The target is the bacterial phosphocarrier protein HPr: MYLEVVITNGHGLHARPAAELVERIARFDAGVQIEVGDKAASAASIMSLLALGASPGHTARITSDGPDAEEAMNAVVAVLTEDS

The starting binder is an antibody Fv: VH: EVQLVESGGGLVQPGGSLRLSCAASGFKSVLYSYNWVRQAPGKGLEWVGEIRQKESSVTTHYAESVKGRFTISRDDSKNSLYLQMNSLKTEDTAVYYCARVPNLKIIRGSRGLYKMPWGQGTTVTVSS VL: DIVMTQTPLSLSVTPGQPASISCKSSQSLVNRYGNTLLNWVLQKPGQSPQRLIYEASNRDSGVPDRFSGSGSGTDFTLKISRVEAEDVGVYYCMQNLEYLTFGQGTKLEIK

Predicted complex (target, then binder):
Amino acid sequence: MYLEVVITNGHGLHARPAAELVERIARFDAGVQIEVGDKAASAASIMSLLALGASPGHTARITSDGPDAEEAMNAVVAVLTEDS
Amino acid sequence: EVQLVESGGGLVQPGGSLRLSCAASGFKSVLYSYNWVRQAPGKGLEWVGEIRQKESSVTTHYAESVKGRFTISRDDSKNSLYLQMNSLKTEDTAVYYCARVPNLKIIRGSRGLYKMPWGQGTTVTVSS
Amino acid sequence: DIVMTQTPLSLSVTPGQPASISCKSSQSLVNRYGNTLLNWVLQKPGQSPQRLIYEASNRDSGVPDRFSGSGSGTDFTLKISRVEAEDVGVYYCMQNLEYLTFGQGTKLEIK
Repeated sequence: MYLEVVITNGHGLHARPAAELVERIARFDAGVQIEVGDKAASAASIMSLLALGASPGHTARITSDGPDAEEAMNAVVAVLTEDS
Repeated sequence: EVQLVESGGGLVQPGGSLRLSCAASGFKSVLYSYNWVRQAPGKGLEWVGEIRQKESSVTTHYAESVKGRFTISRDDSKNSLYLQMNSLKTEDTAVYYCARVPNLKIIRGSRGLYKMPWGQGTTVTVSS
Repeated sequence: DIVMTQTPLSLSVTPGQPASISCKSSQSLVNRYGNTLLNWVLQKPGQSPQRLIYEASNRDSGVPDRFSGSGSGTDFTLKISRVEAEDVGVYYCMQNLEYLTFGQGTKLEIK
């Protein structure tokens, strides 16, 4: 499962949104990768997420694989788009 | 597999009320909107209204022909979407479908991607 | 309000022959990301509608490759290269840029 979204969360993936994302993804049987520009991160690693430098207006490219791929994708998009 | 199942249709007199249900999973998804679409006998498809997740709330929108008479709601604990229909008119006679539509206002691109499932429909007849 | 206009409203086609359906929108269906939010939906006799084409030209899973969509902006076409008996039904174009709006439908029959 693959989506591209524009980050509209005013904080991007700062510490709080990144920690929320790791916690929400932990519930799901899915492997999630997020790419911004030339950088990529597993959504299971708060340090990798912070290193992305994801900011409002950037395009995030998201892959989610596994039995819970769609639920995990929904969580990522919710955090990135301020609908969380 | 996502399944949408409508129920609650029946015969009602003009001015009456009826509540339709749609059983579905994933209503809190920002990836989709949930829609009611109807089809009068021998006619085409007509959008009735939508409900979508936005920020910490839900939003609803309605076709002008039903605004003020129809209300869409959801009960997440029952995985159910509802269409409350009040002040029914003979022109509301139709098969009513629920449908899940991808929210492409926030999604820039996608591959391999998402279905647009429809329910089987439930029939509402408004007749004196 | 986005108005969708289909032509023709009815088609009678000999099996194995091509069919073409046009749809015109009252305004551009391109969103701010460059996606064209035009869909083609088929309702077979006695069945619920189901989507065939999304984003003007992409086939849904399981849709035969004899179906193709094209167009951009406000003018769109659905083509069936060789019509089969199973293709009978009513075809709708549908936009999902601003809520949902359907064309009037095109009834496809076999002659």

The site on HPr includes the strand from Met1 to Val6, nearby Thr59 and Arg61, and a helix face from Glu70 to Thr81. Binder residues carry H: (heavy chain) or L: (light chain), target residues have no prefix, and numbering is sequential along each chain. All structures and binding changes here are computed, not measured.

## Mutant 1

What does H:V30D, an acidic substitution in CDR-H1, do?

Prediction: Predicted affinity is about the same. Neither version docks reliably, so contacts offer no explanation. The start remains the parent sequence.

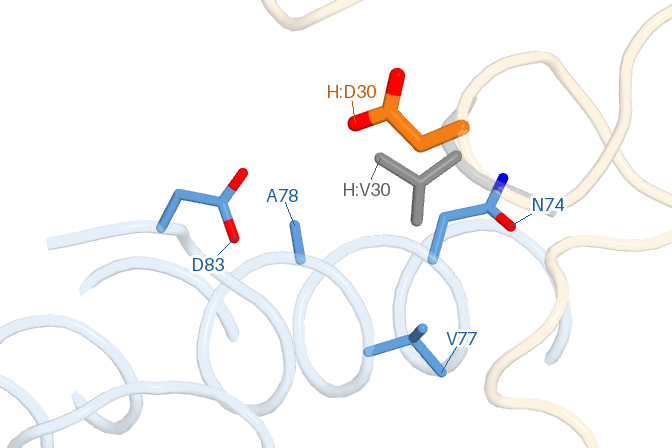
H:V30D, with the old side chain gray, the new one orange, and target Asn74, Val77 and Ala78 blue. Only one of the repeated predictions is pictured each time, with dashes for its possible hydrogen bonds; only those that persist from model to model count as bonds in the text.

## Mutant 2

What about two aromatics, H:V30F in CDR-H1 and H:I106W in CDR-H3?

Prediction: The pair has lower predicted affinity and is dropped. The pose remains uncertain, and neither substitution can be blamed individually.

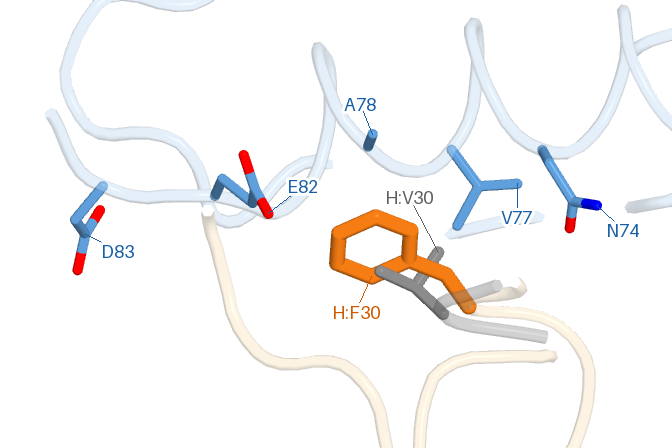
H:V30F with target Asn74, Val77 and Ala78.

## Mutant 3

How does H:R108K, which preserves a CDR-H3 charge, fare?

Prediction: Predicted affinity is higher, making this the parent sequence. A credible pose appears, with H:Lys108 lying against Glu4, pairing backbones with it and hydrogen-bonding to Thr59. Lysine's smaller tip may fit this sheet better than arginine's.

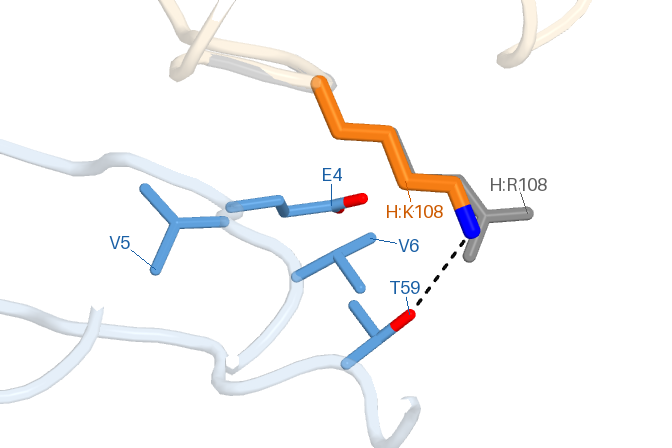
H:R108K with target Glu4 and Thr59.

## Mutant 4

What follows from H:L31I in CDR-H1?

Prediction: Lower predicted affinity, so leucine stays. Leucine contacts Asn74 and Val77, whereas isoleucine contacts Leu3 and Val77. Branching nearer the backbone may suit the helix face less well.

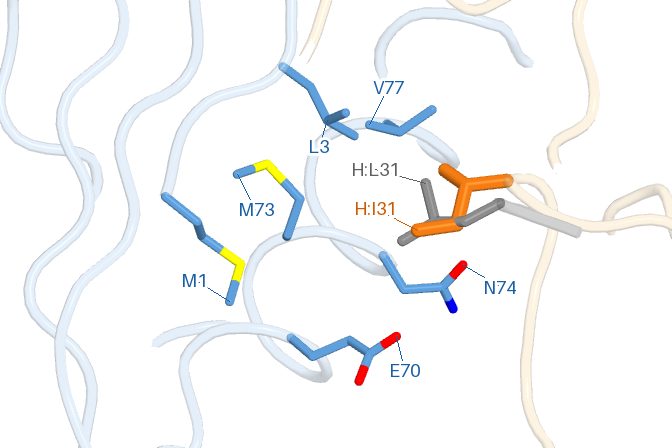
H:L31I with target Leu3, Asn74 and Val77.

## Mutant 5

What happens with H:R111V in CDR-H3?

Prediction: Predicted affinity is far lower. H:Arg111 rests against Tyr2 and hydrogen-bonds to it backbone to backbone; with valine, no dependable pose remains. Valine may be too short to cover the ring.

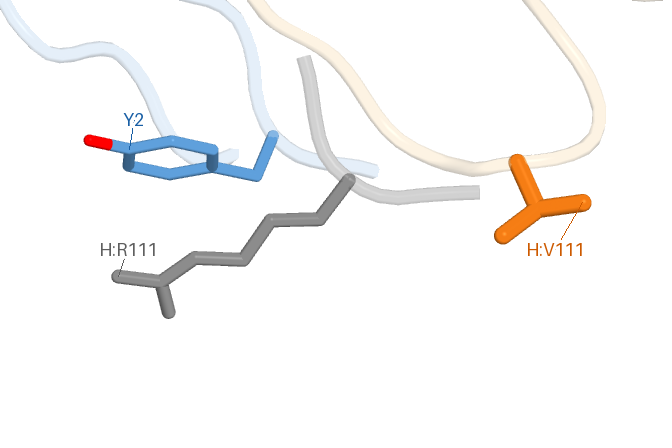
H:R111V laid onto the parent's pose, with target Tyr2.

## Mutant 6

How does H:Y32Q in CDR-H1 compare?

Prediction: It gives much lower predicted affinity. H:Tyr32 hydrogen-bonds to Glu70, and the mutant has no reliable placement. Glutamine can also donate hydrogen bonds but may lack the necessary reach or rigidity.

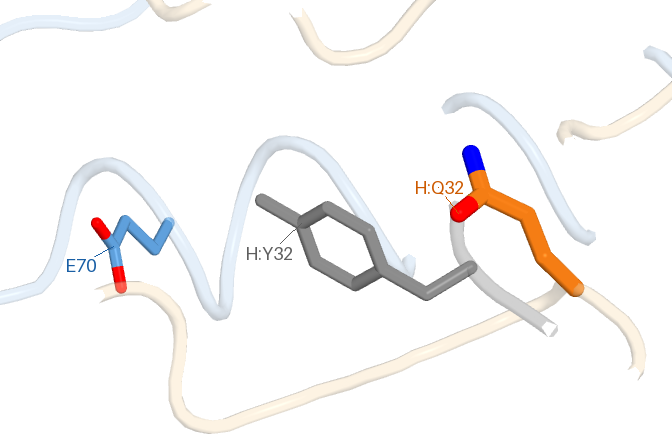
H:Y32Q with target Glu70.

## Mutant 7

What if H:V30Y accompanies H:Y114M in CDR-H3?

Prediction: Together they lower predicted affinity. H:Val30 contacts Val77 and Ala78, its backbone bonding to Asn74; in the mutant's different pose, tyrosine touches and hydrogen-bonds to Glu71 instead. H:Tyr114 leans on Leu3, while methionine finds no lasting partner. Either lost hydrophobic contact could matter.

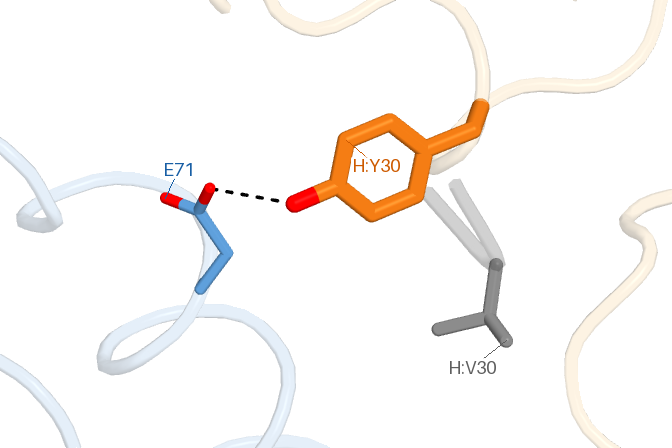
H:V30Y with target Glu71, the parent laid onto the new pose.

## Mutant 8

What does a methyl group, added by H:G109A in CDR-H3, change?

Prediction: Predicted affinity is higher, and alanine joins the parent sequence. It keeps glycine's backbone hydrogen bond with Glu4 and adds packing against that residue. It may also steady the loop.

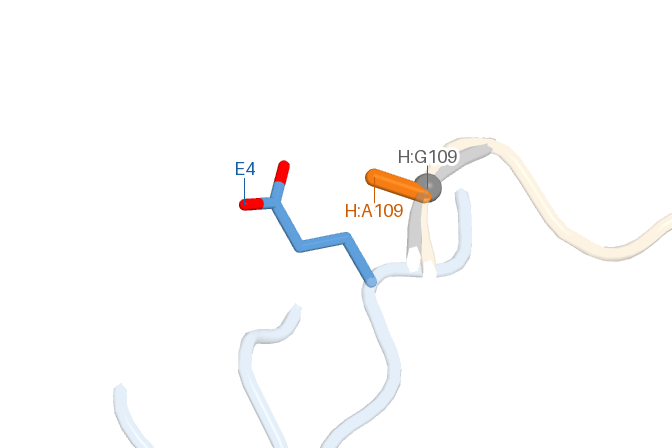
H:G109A with target Glu4.

## Mutant 9

What is the effect of H:G112E in CDR-H3?

Prediction: Predicted affinity hardly changes, so glycine stays. Glutamate reaches Met1, where glycine has no consistent contact. The pose shifts: H:Ile106 gains Leu3 and H:Ile107 pairs with Glu4, but H:Ala109 loses Glu4 and H:Lys108 loses Thr59. Gains and losses plausibly cancel.

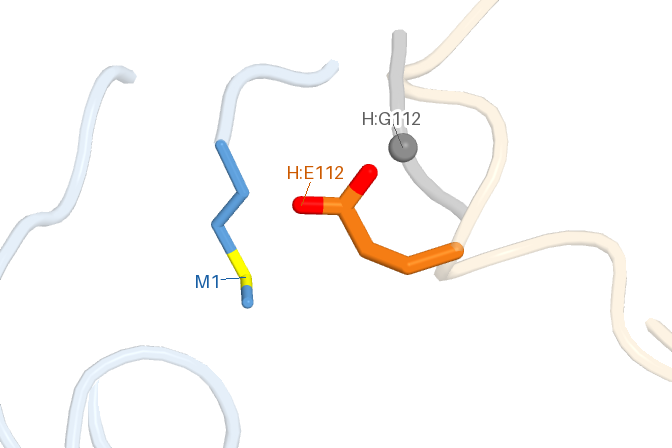
H:G112E with target Met1.

## Mutant 10

How does the polar substitution H:I106N fare?

Prediction: Far lower affinity is predicted. Isoleucine only grazes Glu4, Val5, Val6, Val77 and Thr81. Asparagine pairs backbones with Val6 and contacts Thr81, and H:Lys108 gains packing, so contacts do not explain the drop. Burying an amide among valines may be costly.

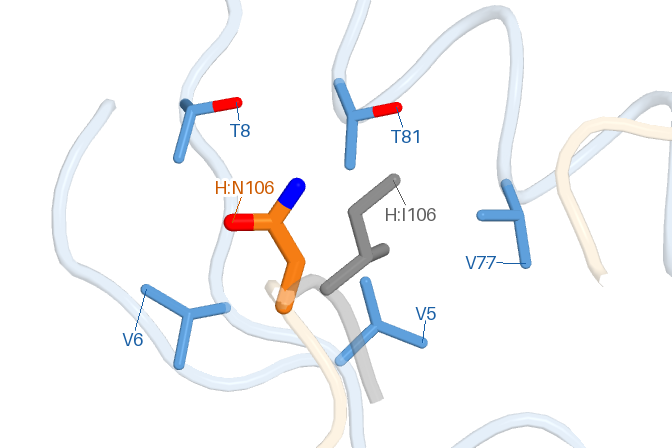
H:I106N with target Val5, Val6, Val77 and Thr81.

## Mutant 11

What happens when H:A109H introduces a ring?

Prediction: Predicted affinity is similar, and alanine stays. Histidine keeps the Glu4 contacts and adds Tyr2. Elsewhere, H:Lys54 gains a salt bridge with Asp83, and H:Glu55 leaves like-charged Glu20 and meets Ala78. Why these apparent gains bring no benefit is unclear.

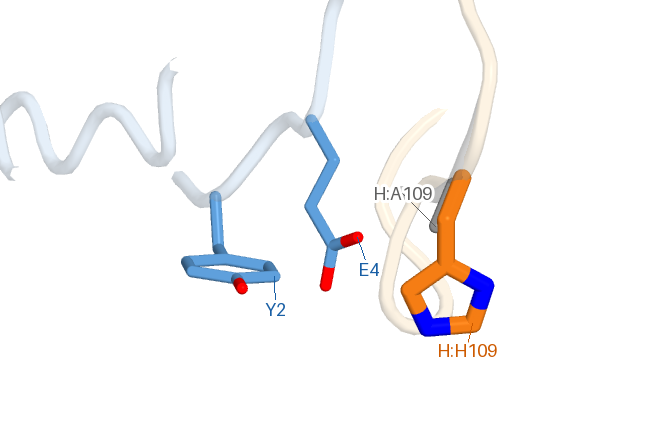
H:A109H with target Tyr2 and Glu4.

## Mutant 12

What if H:K108G removes a side chain?

Prediction: Predicted affinity is lower. The backbone bond with Glu4 survives, but the packing there and the Thr59 hydrogen bond disappear. A new bond from L:Tyr33 to the Val6 backbone apparently cannot compensate.

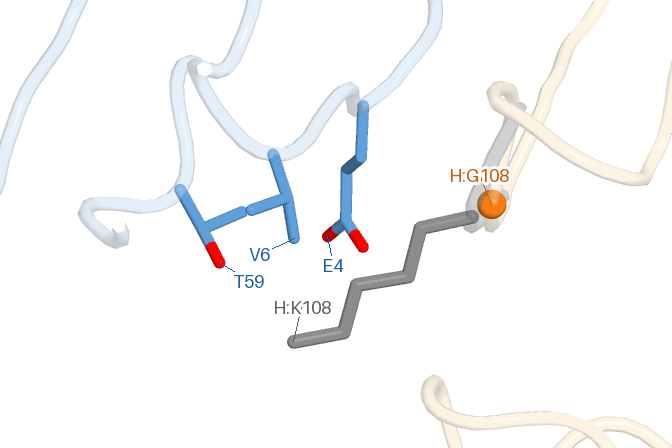
H:K108G with target Glu4, Val6 and Thr59.

## Mutant 13

What does H:Y32R, a positive charge in CDR-H1, do?

Prediction: It leaves predicted affinity far lower. Tyrosine both touches and hydrogen-bonds to Glu70. Arginine could in principle form a salt bridge, yet it yields no trustworthy pose. As with glutamine, the missing ring may be the problem.

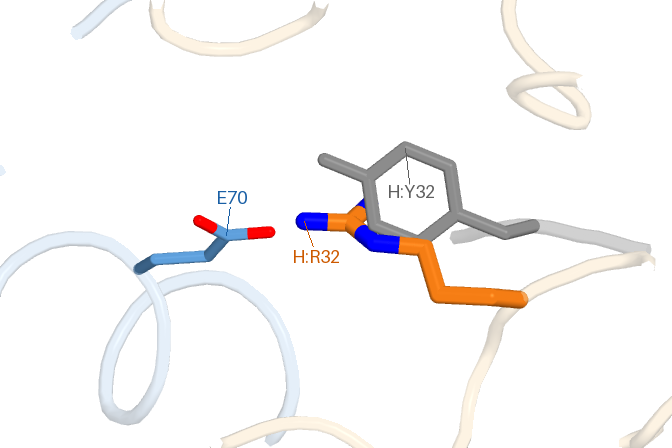
H:Y32R laid onto the parent's pose, with target Glu70.

## Mutant 14

What about the charge reversal H:R111E?

Prediction: Much lower predicted affinity. Arginine's contacts with Tyr2 give way to an uncertain pose. Since neutral valine also fares badly, losing arginine probably matters more than gaining a negative charge.

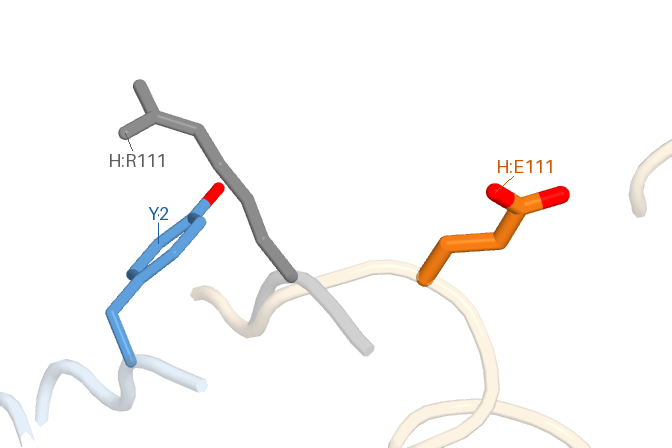
H:R111E with target Tyr2.

## Mutant 15

How do H:P102L and H:G112E behave together in CDR-H3?

Prediction: Predicted affinity is far higher, and both enter the parent sequence. Glutamate again adds a Met1 contact, while neither proline nor leucine at H:102 steadily touches HPr. In a shifted pose, H:Lys28 forms a salt bridge with Glu70 and contacts Asn74, and the H:Leu31 backbone bonds to Asn74. H:Glu55 leaves Glu20 and Glu82, and H:Lys108 loses Thr59.

Because H:G112E alone changes little, H:P102L appears to make the difference, perhaps by freeing the loop backbone. Whether it needs the glutamate is untested.

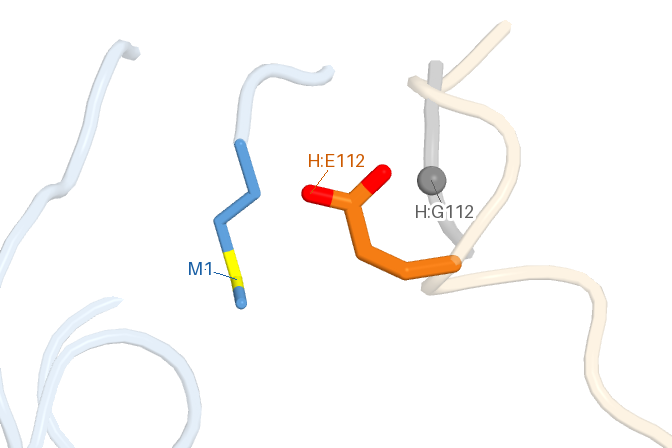
H:G112E with target Met1.

## Mutant 16

Where does H:K108A leave the design?

Prediction: Its predicted affinity is lower, so lysine stays. Alanine retains backbone pairing and packing with Glu4 but loses the salt bridge to it and the Tyr2 contact; H:Ser56 also loses Asp83. These losses seem to outweigh removing a positive charge near Arg61.

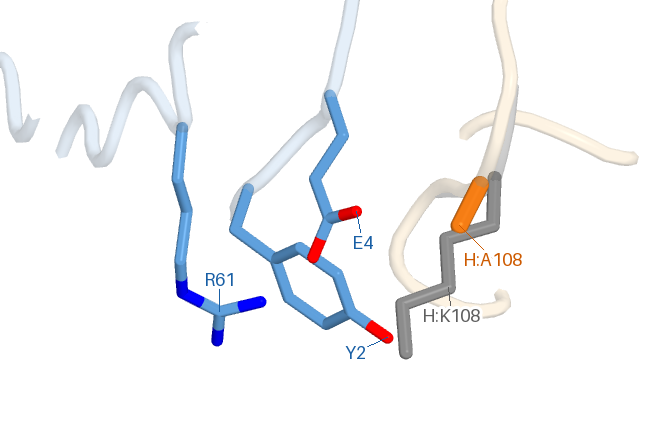
H:K108A with target Tyr2, Glu4 and Arg61.

## What HPr asks of a binder

The best design by predicted affinity, far above the start, is mutant 15, carrying H:P102L, H:R108K, H:G109A and H:G112E: VH: EVQLVESGGGLVQPGGSLRLSCAASGFKSVLYSYNWVRQAPGKGLEWVGEIRQKESSVTTHYAESVKGRFTISRDDSKNSLYLQMNSLKTEDTAVYYCARVLNLKIIKASRELYKMPWGQGTTVTVSS VL: DIVMTQTPLSLSVTPGQPASISCKSSQSLVNRYGNTLLNWVLQKPGQSPQRLIYEASNRDSGVPDRFSGSGSGTDFTLKISRVEAEDVGVYYCMQNLEYLTFGQGTKLEIK

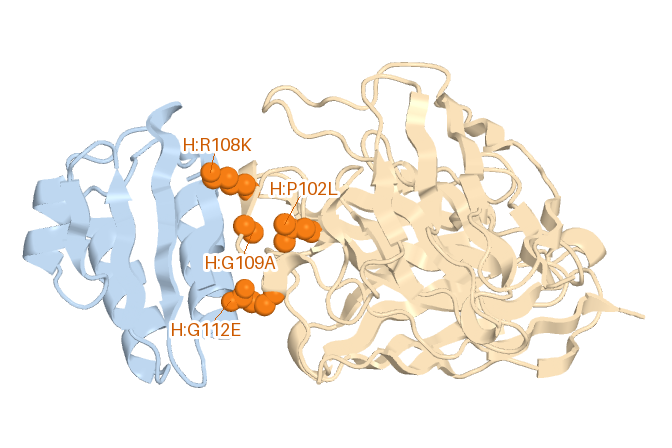
The final complex, with HPr pale blue, the binder pale orange, and side chains that differ from the start as orange spheres.

The predictions favor a heavy chain that holds both strand and helix. CDR-H3 pairs its backbone with Glu4 through H:Ile107 and H:Lys108, and with Tyr2 through H:Ser110, while H:Leu113 spans Met1, Leu3 and Glu70. On the helix, H:Val30 and H:Leu31 offer aliphatic side chains to Val77 and backbone bonds to Asn74, and H:Lys28 complements Glu70 and Glu71.

Backbone pairing alone seems insufficient. The preferred side chains are lysine at H:108, hydrophobic isoleucine at H:106, and alanine or histidine over glycine at H:109. Leucine at H:102, combined with glutamate at H:112, is favored even without a steady contact of its own.

The predictions disfavor trimming H:Lys108 or moving the branch of H:Leu31, and weigh heavily against asparagine at H:106. They also favor keeping H:Tyr32 and H:Arg111: neither is among the final pose's main contacts, yet every replacement tried in earlier parents gives far lower predicted affinity.